Scientist: The target is the bacterial CRISPR-associated endoribonuclease Cas2: MYVIVVYDAAPKRGVKLMKFLRQHLNWVQNSVFEGELTESGFENLKHGIKDIINDKKDSVIYYRFDSQNYHDRGIIGVEKNEIDSFI

The starting antibody Fv, numbered sequentially along each chain, is: VH: QVQLVQSGAEVKKPGASVKVSCKAFGYTFTDYIIHWVRQAPGQGLEWVGWIYPKFGVTNYAQKFQGRVTMTRDTSISTAYMELSRLRSDDTAVYYCARFNPGTDTLDIWGQGTMVTVSS VL: DIQMTQSPSSVSASVGDRVTIACRASESVQNLLNWYQQRPGKAPQLLIYAASKLQSGVPSRFSGSGSGTDFTLTINSLQPEDFATYYCQQMLLASTTFGGGTKLEIK

Here is the predicted structure of the unmutated complex.
Amino acid sequence: MYVIVVYDAAPKRGVKLMKFLRQHLNWVQNSVFEGELTESGFENLKHGIKDIINDKKDSVIYYRFDSQNYHDRGIIGVEKNEIDSFI
Amino acid sequence: QVQLVQSGAEVKKPGASVKVSCKAFGYTFTDYIIHWVRQAPGQGLEWVGWIYPKFGVTNYAQKFQGRVTMTRDTSISTAYMELSRLRSDDTAVYYCARFNPGTDTLDIWGQGTMVTVSS
Amino acid sequence: DIQMTQSPSSVSASVGDRVTIACRASESVQNLLNWYQQRPGKAPQLLIYAASKLQSGVPSRFSGSGSGTDFTLTINSLQPEDFATYYCQQMLLASTTFGGGTKLEIK
């Protein structure tokens, strides 16, 4: 599956999150990453994100695309912005 | 000659919507995030949001959430920003700008589109 | 969100003067701080990136310094074309923000 991750986190946690995400995904813009993951790779990514963020202050949004171009959106932490997920 | 060319000036009444276009030339449109930034007369720069054209993924400033929609048409290398339920304080020049991942900057700006909201 | 505060909001100076403009972030943005110049009636143009690196074609009289929360743009020996408004911008977050601007005027 192809994944896009967008985040807003406090600067110190944002640096940790950037370093973690670079191990699994490609950098697009600061706080924006993309790449191909397996189902198990994505579940591991979510666990790593949860270990880094403060879920009361930080916001991590992910978008998933499968081989059928099906679109799925999820949030870890606070919903800071309503994001239009339509393509 | 990388450039962004925006649609022309618009005059709207309160409550209407406006859709501004931003056409890219000289680079691969889908590879670069496009930001939208506005500037009210005599005021500073205000970030509205961005769109990643490859997938249509967007991120909006909280102030505009629920009123702004950013879209694109990759077949004509064009990004769009639509702002609804216009108010007089939406009067501004609206810019599109390309994000350069090599420098982490907005390195190429459109010429701006003046949107005037008056009764 | 990270708030960006510029000071002063305006400054009057003469050709040949040295001018310093400050930008403060509400939280650390590391070195992910850009400066833009905007001449009247024109779109902004990139001046400095990564706090201190000059964009191609920018004269060496411009310099940037700082990291974390406190940043400075310095213009040595002002020229007539330097009278403009200057904006700082943080690019640490996906939700980028600009400072309020500093207008540099002829004394």

Every structure and binding outcome here comes from computation rather than measurement.

The first mutant has H:W50R and H:P101E, with H: and L: marking the antibody's chains and target residues unprefixed. The tryptophan rests on V6 and V32, the proline on W27. Do these mutations do anything to binding at all?

Colleague: Yes, they greatly weaken predicted binding, and no reliable pose emerges. Both put charge against hydrophobic side chains, a plausible cost. The starting design remains the incumbent, our best so far.

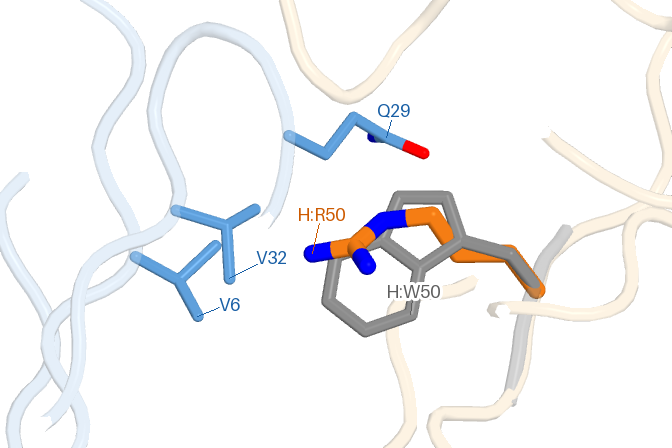
H:W50R overlaid on the incumbent's pose near V6, Q29 and V32, with the old side chain gray, the new one orange and target residues blue. Throughout, dashed lines are the polar contacts of just the one model drawn; only those that persist from model to model count as bonds in the text.

Scientist: H:F99 touches W27 and Q29, while L:L32 grazes N30. How does H:F99N with L:L32F change binding?

Colleague: It leaves predicted binding about as is, so neither is kept. The asparagine hydrogen-bonds to Q29 and the new phenylalanine lies against N30, perhaps offsetting lost packing on W27.

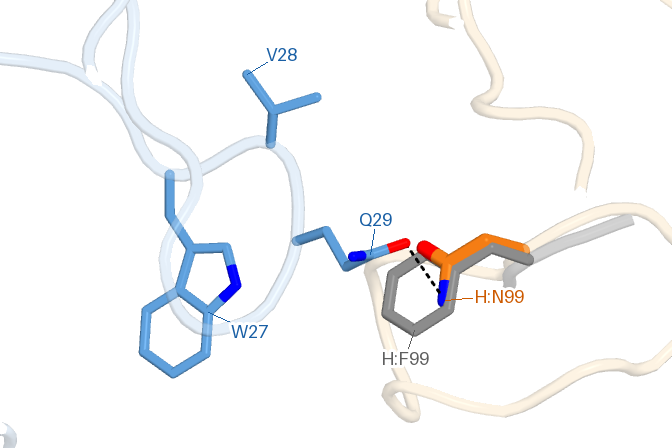
H:F99N with target W27, V28 and Q29.

Scientist: H:Y52 contacts I4 and V28 and hydrogen-bonds to E34, while H:N59 hydrogen-bonds to N81. Is the mutant with H:Y52N and H:N59V a poorer binder than the incumbent?

Colleague: Yes, it is predicted to be far poorer, with no dependable pose. Asparagine lacks tyrosine's reach and valine's side chain cannot hydrogen-bond, so either could be responsible.

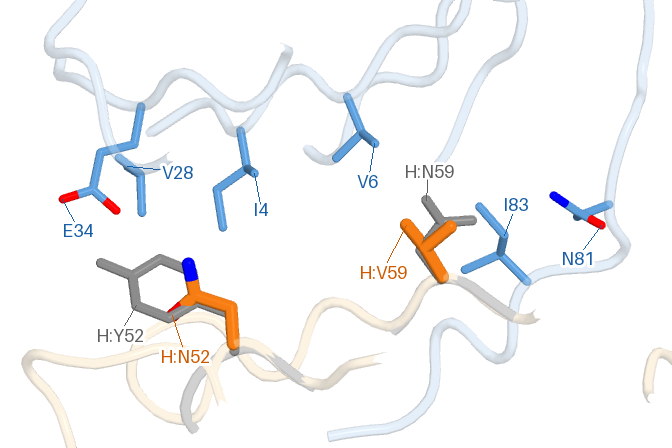
H:Y52N and H:N59V overlaid on the incumbent's pose near target I4, V28, E34 and N81.

Scientist: L:E27 and L:L92 both touch P11, and the leucine's backbone bonds to S31. Can a mutant with L:E27V and L:L92H out-bind the incumbent?

Colleague: No, it is predicted to fall far short, and its placement is uncertain. Polar histidine may suit the surface around P11 poorly, though the valine could also matter.

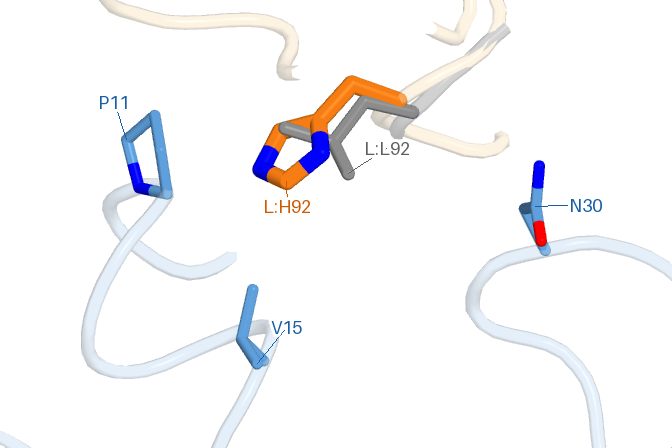
L:L92H overlaid on the incumbent's pose near target P11, V15 and N30.

Scientist: Now L:L92H comes with H:Y52M, replacing the tyrosine beside I4, V28 and E34. Does that leave binding intact?

Colleague: No, it severely impairs modelled binding, again without a trustworthy pose. Methionine is hydrophobic but has no hydroxyl to offer E34. Each position now features in repeated losses, though neither is tested alone.

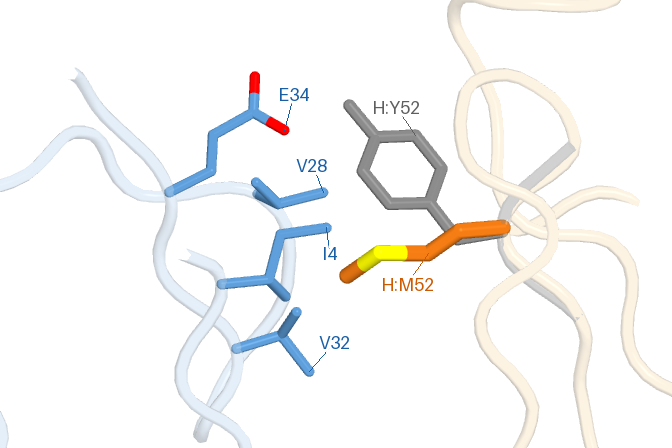
H:Y52M overlaid on the incumbent's pose near target I4, V28, V32 and E34.

Scientist: H:W50L replaces the ring on V6 and V32, and H:F99H the ring on W27 and Q29. Do they affect binding at all?

Colleague: Yes, predicted binding is much weaker, with no settled pose. Since H:F99 gives way to asparagine in an earlier neutral pair, I suspect the loss of tryptophan's broad surface, but histidine may bring its own problems.

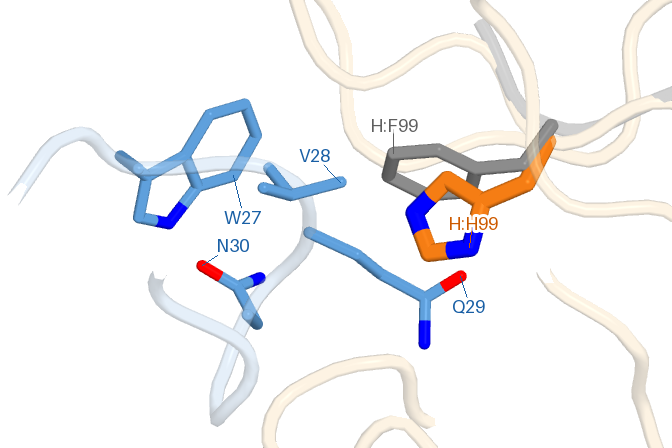
H:F99H overlaid on the incumbent's pose near target W27, V28, Q29 and N30.

Scientist: H:P101 sits on W27, and L:S95 hydrogen-bonds to D8 through backbone and side chain. Briefly, what do H:P101N and L:S95T do to binding?

Colleague: Computed binding stays about level, and the incumbent stays too. Asparagine still meets W27, while threonine only brushes D8, suggesting that the serine's bonds are dispensable here.

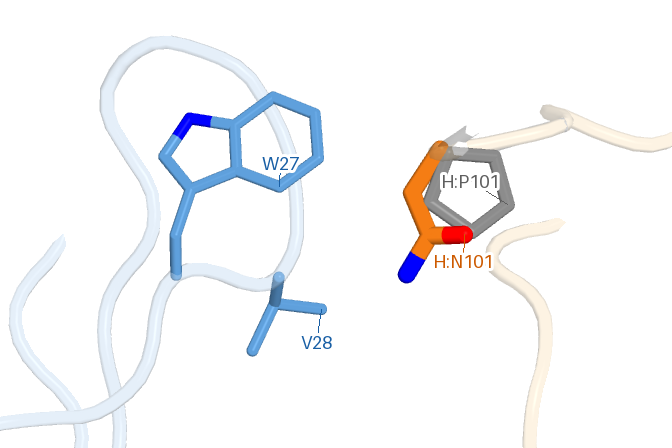
H:P101N with target W27 and V28.

Scientist: H:I33K replaces an isoleucine against V28 and Q29, and L:S95K replaces that serine at D8. Is this a poorer binder?

Colleague: Yes, much poorer by prediction, and no pose is convincing. Lysine could in principle pair with D8, but these long, charged side chains may be hard to accommodate, especially beside V28.

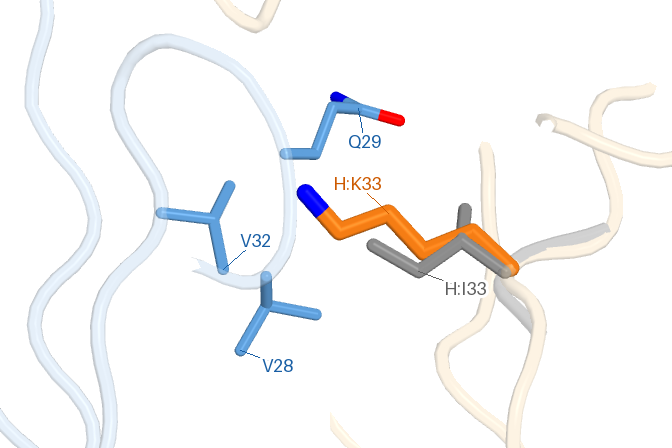
H:I33K overlaid on the incumbent's pose near target V28, Q29 and V32.

Scientist: H:D104 in CDR-H3 leans on W27, while L:L93 in CDR-L3 only skims D8, A9, N30 and S31. Can H:D104Q with L:L93F out-bind the incumbent?

Colleague: Yes, by a large predicted margin, and this becomes the incumbent. Glutamine keeps W27 and hydrogen-bonds to the V28 backbone. Phenylalanine reaches P11, and its backbone bonds to N30. Elsewhere, L:L32 gains W27 and L:L92 gains M18, while H:F99 and H:P101 leave W27. The longer amide and larger ring probably fill the interface better, though their contributions can't be separated.

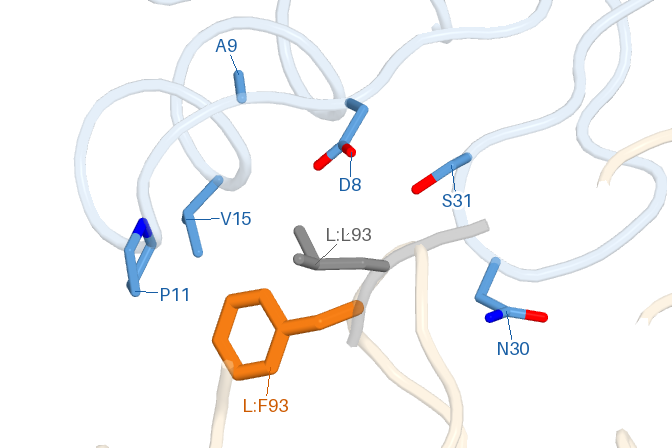
L:L93F with target D8, A9, P11, V15, N30 and S31.

Scientist: In this incumbent, H:F55 nestles among Y2, I4 and F65, and L:L92 meets M18. Do H:F55W and L:L92I leave binding intact?

Colleague: No, they impair predicted binding. Tryptophan keeps those neighbours and adds a hydrogen bond to E34. Isoleucine bonds to S31 through its backbone but loses M18, and L:L32 comes off W27. The lost packing may outweigh the added bonds.

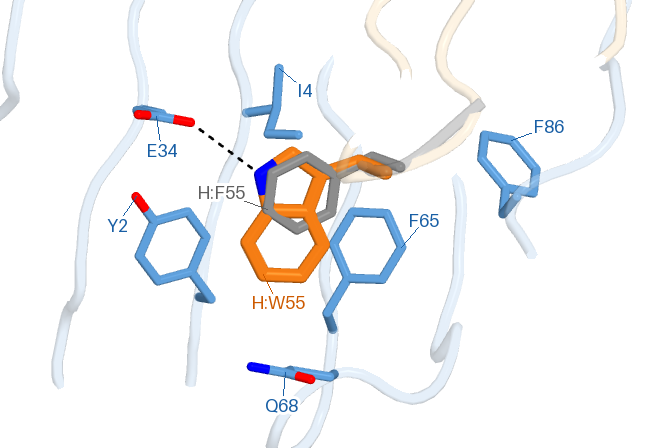
H:F55W with target Y2, I4, E34 and F65.

Scientist: H:H35 hydrogen-bonds to Q29, and L:E27 touches P11. Do H:H35F and L:E27Q make any difference to binding?

Colleague: Yes, they are expected to weaken it sharply, and the pose is unresolved. Glutamine preserves glutamate's shape, whereas phenylalanine removes histidine's hydrogen-bonding nitrogens, so I lean toward H:H35F as the cause.

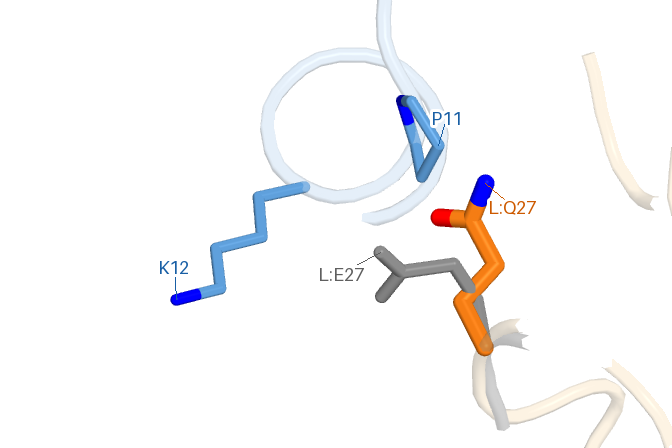
L:E27Q overlaid on the incumbent's pose near target P11 and K12.

Scientist: L:M91 now hardly reaches N30, and L:L92 rests on M18. How, in short, do L:M91G and L:L92V change binding?

Colleague: They erode predicted binding heavily. Their backbones bond to N30 and S31 respectively, but the M18 contact disappears, as does L:L32's contact with W27. Valine, like isoleucine, branches near the backbone and may fit less well than leucine. Glycine may also loosen the loop.

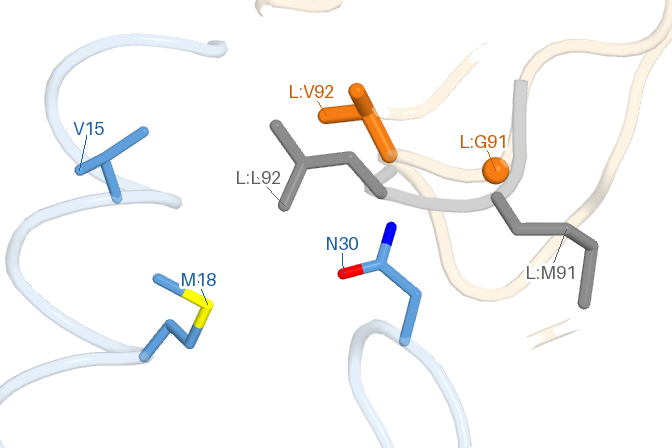
L:L92V and L:M91G with target V15, M18 and N30.

Scientist: H:Q104N shortens the side chain engaging W27 and the V28 backbone, and L:F93L restores leucine where the ring meets P11. Is this mutant poorer than the incumbent?

Colleague: Yes, a far poorer binder in the prediction. Both new residues make only glancing contact, and the light chain's packing on W27 and M18 goes too. That supports the idea that reach matters in this pair.

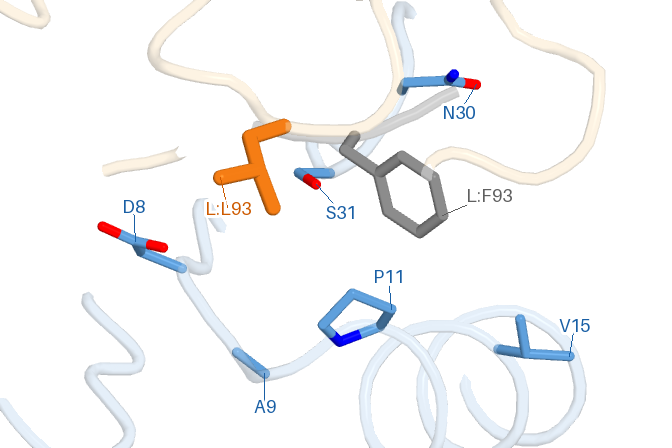
L:F93L with target D8, A9, P11, V15, N30 and S31.

Scientist: H:V57 in CDR-H2 touches Y63, while H:P101 in CDR-H3 now just grazes V28. Can H:V57I with H:P101R out-bind the incumbent?

Colleague: Yes, it is predicted to bind better, and both mutations join the incumbent. Isoleucine spans I4 and Y63. Arginine lies along V28, hydrogen-bonds to the W27 backbone and forms a salt bridge with E34. Extra hydrophobic contact and complementary charge could each contribute.

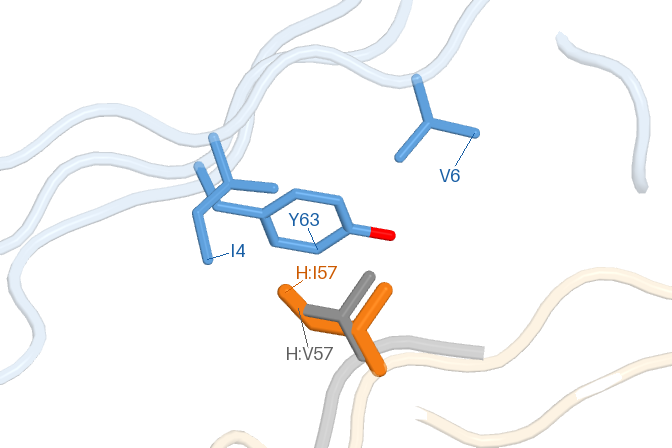
H:V57I with target I4, V6 and Y63.

Scientist: L:A94 sits against D8, its backbone bonded to N30 and S31, and H:H35 bonds to Q29. Does binding survive L:A94D with H:H35F intact?

Colleague: No, modelled binding is badly impaired. Phenylalanine touches Q29 without the hydrogen bond. Aspartate loses those backbone bonds and brings negative charge beside D8, which probably repels it.

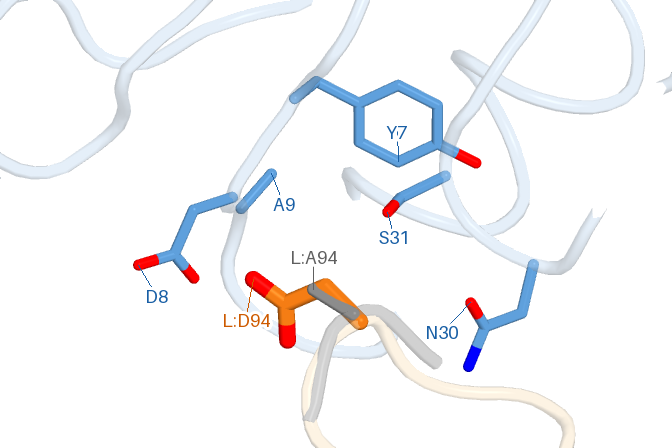
L:A94D with target Y7, D8, A9, N30 and S31.

Scientist: H:R101E replaces the arginine at W27, V28 and E34, and L:F93S removes the ring on P11. Do they do anything to binding?

Colleague: Yes, they greatly weaken computed binding. Glutamate keeps V28 but loses the salt bridge and the W27 backbone bond, while serine scarcely meets N30 and S31. Charge reversal near E34 and lost packing on P11 are both plausible costs.

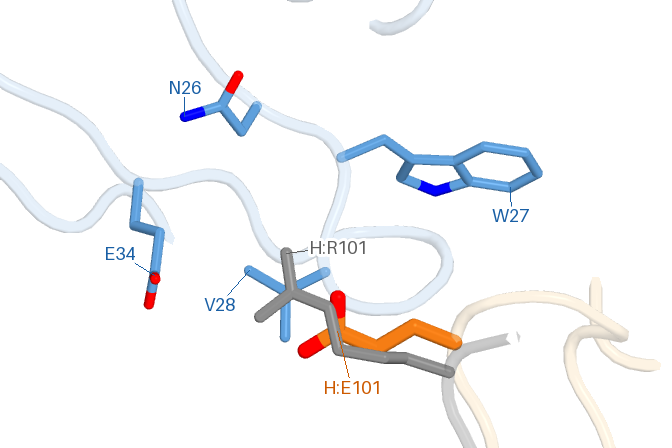
H:R101E with target N26, W27, V28 and E34.

Scientist: H:F99 contacts Q29, and H:Q104 holds W27 and the V28 backbone. In brief, how do H:F99T and H:Q104W alter binding?

Colleague: They erode it severely in the prediction. Threonine hydrogen-bonds to Q29 and tryptophan covers W27, Q29 and N30, but the V28 bond is gone. L:L32 also loses W27, and L:E27 loses P11, so the bulky ring may be shifting the light chain.

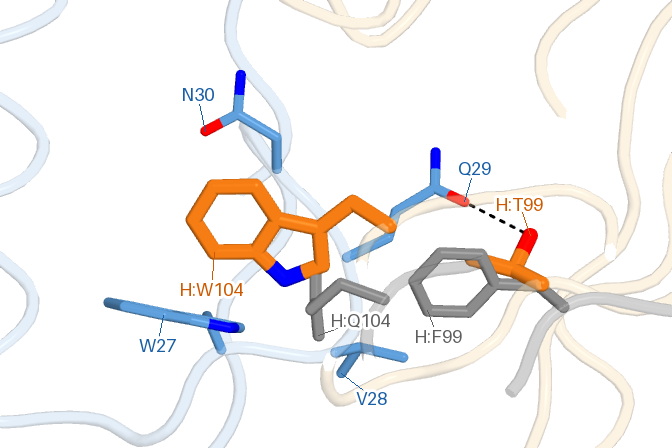
H:Q104W and H:F99T with target W27, V28, Q29 and N30.

Scientist: H:Q104N shortens that same glutamine, and L:Q30L replaces a residue in faint contact with V15 and M18. Is this a poorer binder than the incumbent?

Colleague: Yes, it is predicted to be poorer. Asparagine bonds to N30 instead of the V28 backbone, and leucine only skims V15. H:R101 also loses its salt bridge and its W27 backbone bond, suggesting that glutamine's length helps position CDR-H3.

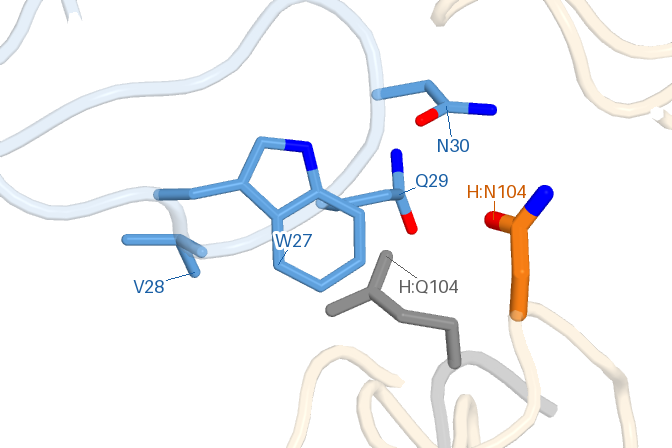
H:Q104N with target W27, V28, Q29 and N30.

Scientist: Which design ranks best overall?

Colleague: The incumbent carrying H:V57I, H:P101R, H:D104Q and L:L93F, which has a confidently modelled interface and is predicted to bind far better than the start: VH: QVQLVQSGAEVKKPGASVKVSCKAFGYTFTDYIIHWVRQAPGQGLEWVGWIYPKFGITNYAQKFQGRVTMTRDTSISTAYMELSRLRSDDTAVYYCARFNRGTQTLDIWGQGTMVTVSS VL: DIQMTQSPSSVSASVGDRVTIACRASESVQNLLNWYQQRPGKAPQLLIYAASKLQSGVPSRFSGSGSGTDFTLTINSLQPEDFATYYCQQMLFASTTFGGGTKLEIK

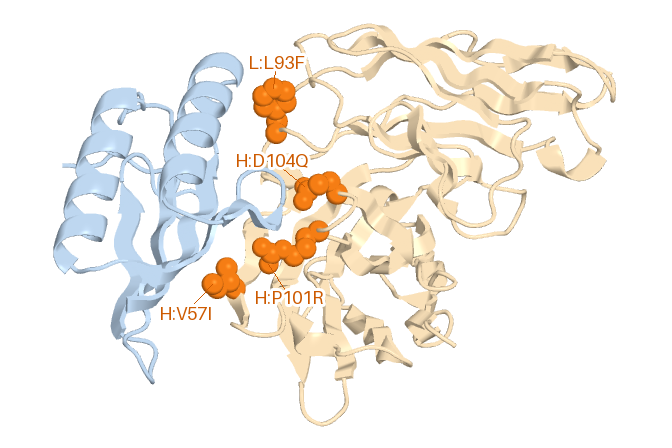
The whole final complex, with the target pale blue, the binder pale orange and side chains that differ from the start as orange spheres.

Scientist: What does this target want from a binder?

Colleague: The predictions favor hydrophobic cover for its strands: H:W50 over V6 and V32, H:F55 among Y2, I4 and F65, and H:I57 across I4 and Y63. In the light chain, they favor an aromatic L:F93 on P11, with leucines L:L92 on M18 and L:L32 on W27.

They also favor polar groups with the reach to meet their partners: H:H35 to Q29, H:Y52 and positively charged H:R101 to E34, and H:Q104 to the V28 backbone. Small, uncharged L:A94 sits beside D8 while its backbone bonds to N30 and S31.

Because the mutations come in pairs, these individual preferences are inferences. The predictions argue against acidic residues near D8 or E34, charge in place of H:I33 or H:W50, shrinking H:W50, H:Y52 or L:F93, replacing H:H35 or L:L92, and making H:Q104 shorter or much bulkier. They also warn against trading snug packing for extra hydrogen bonds.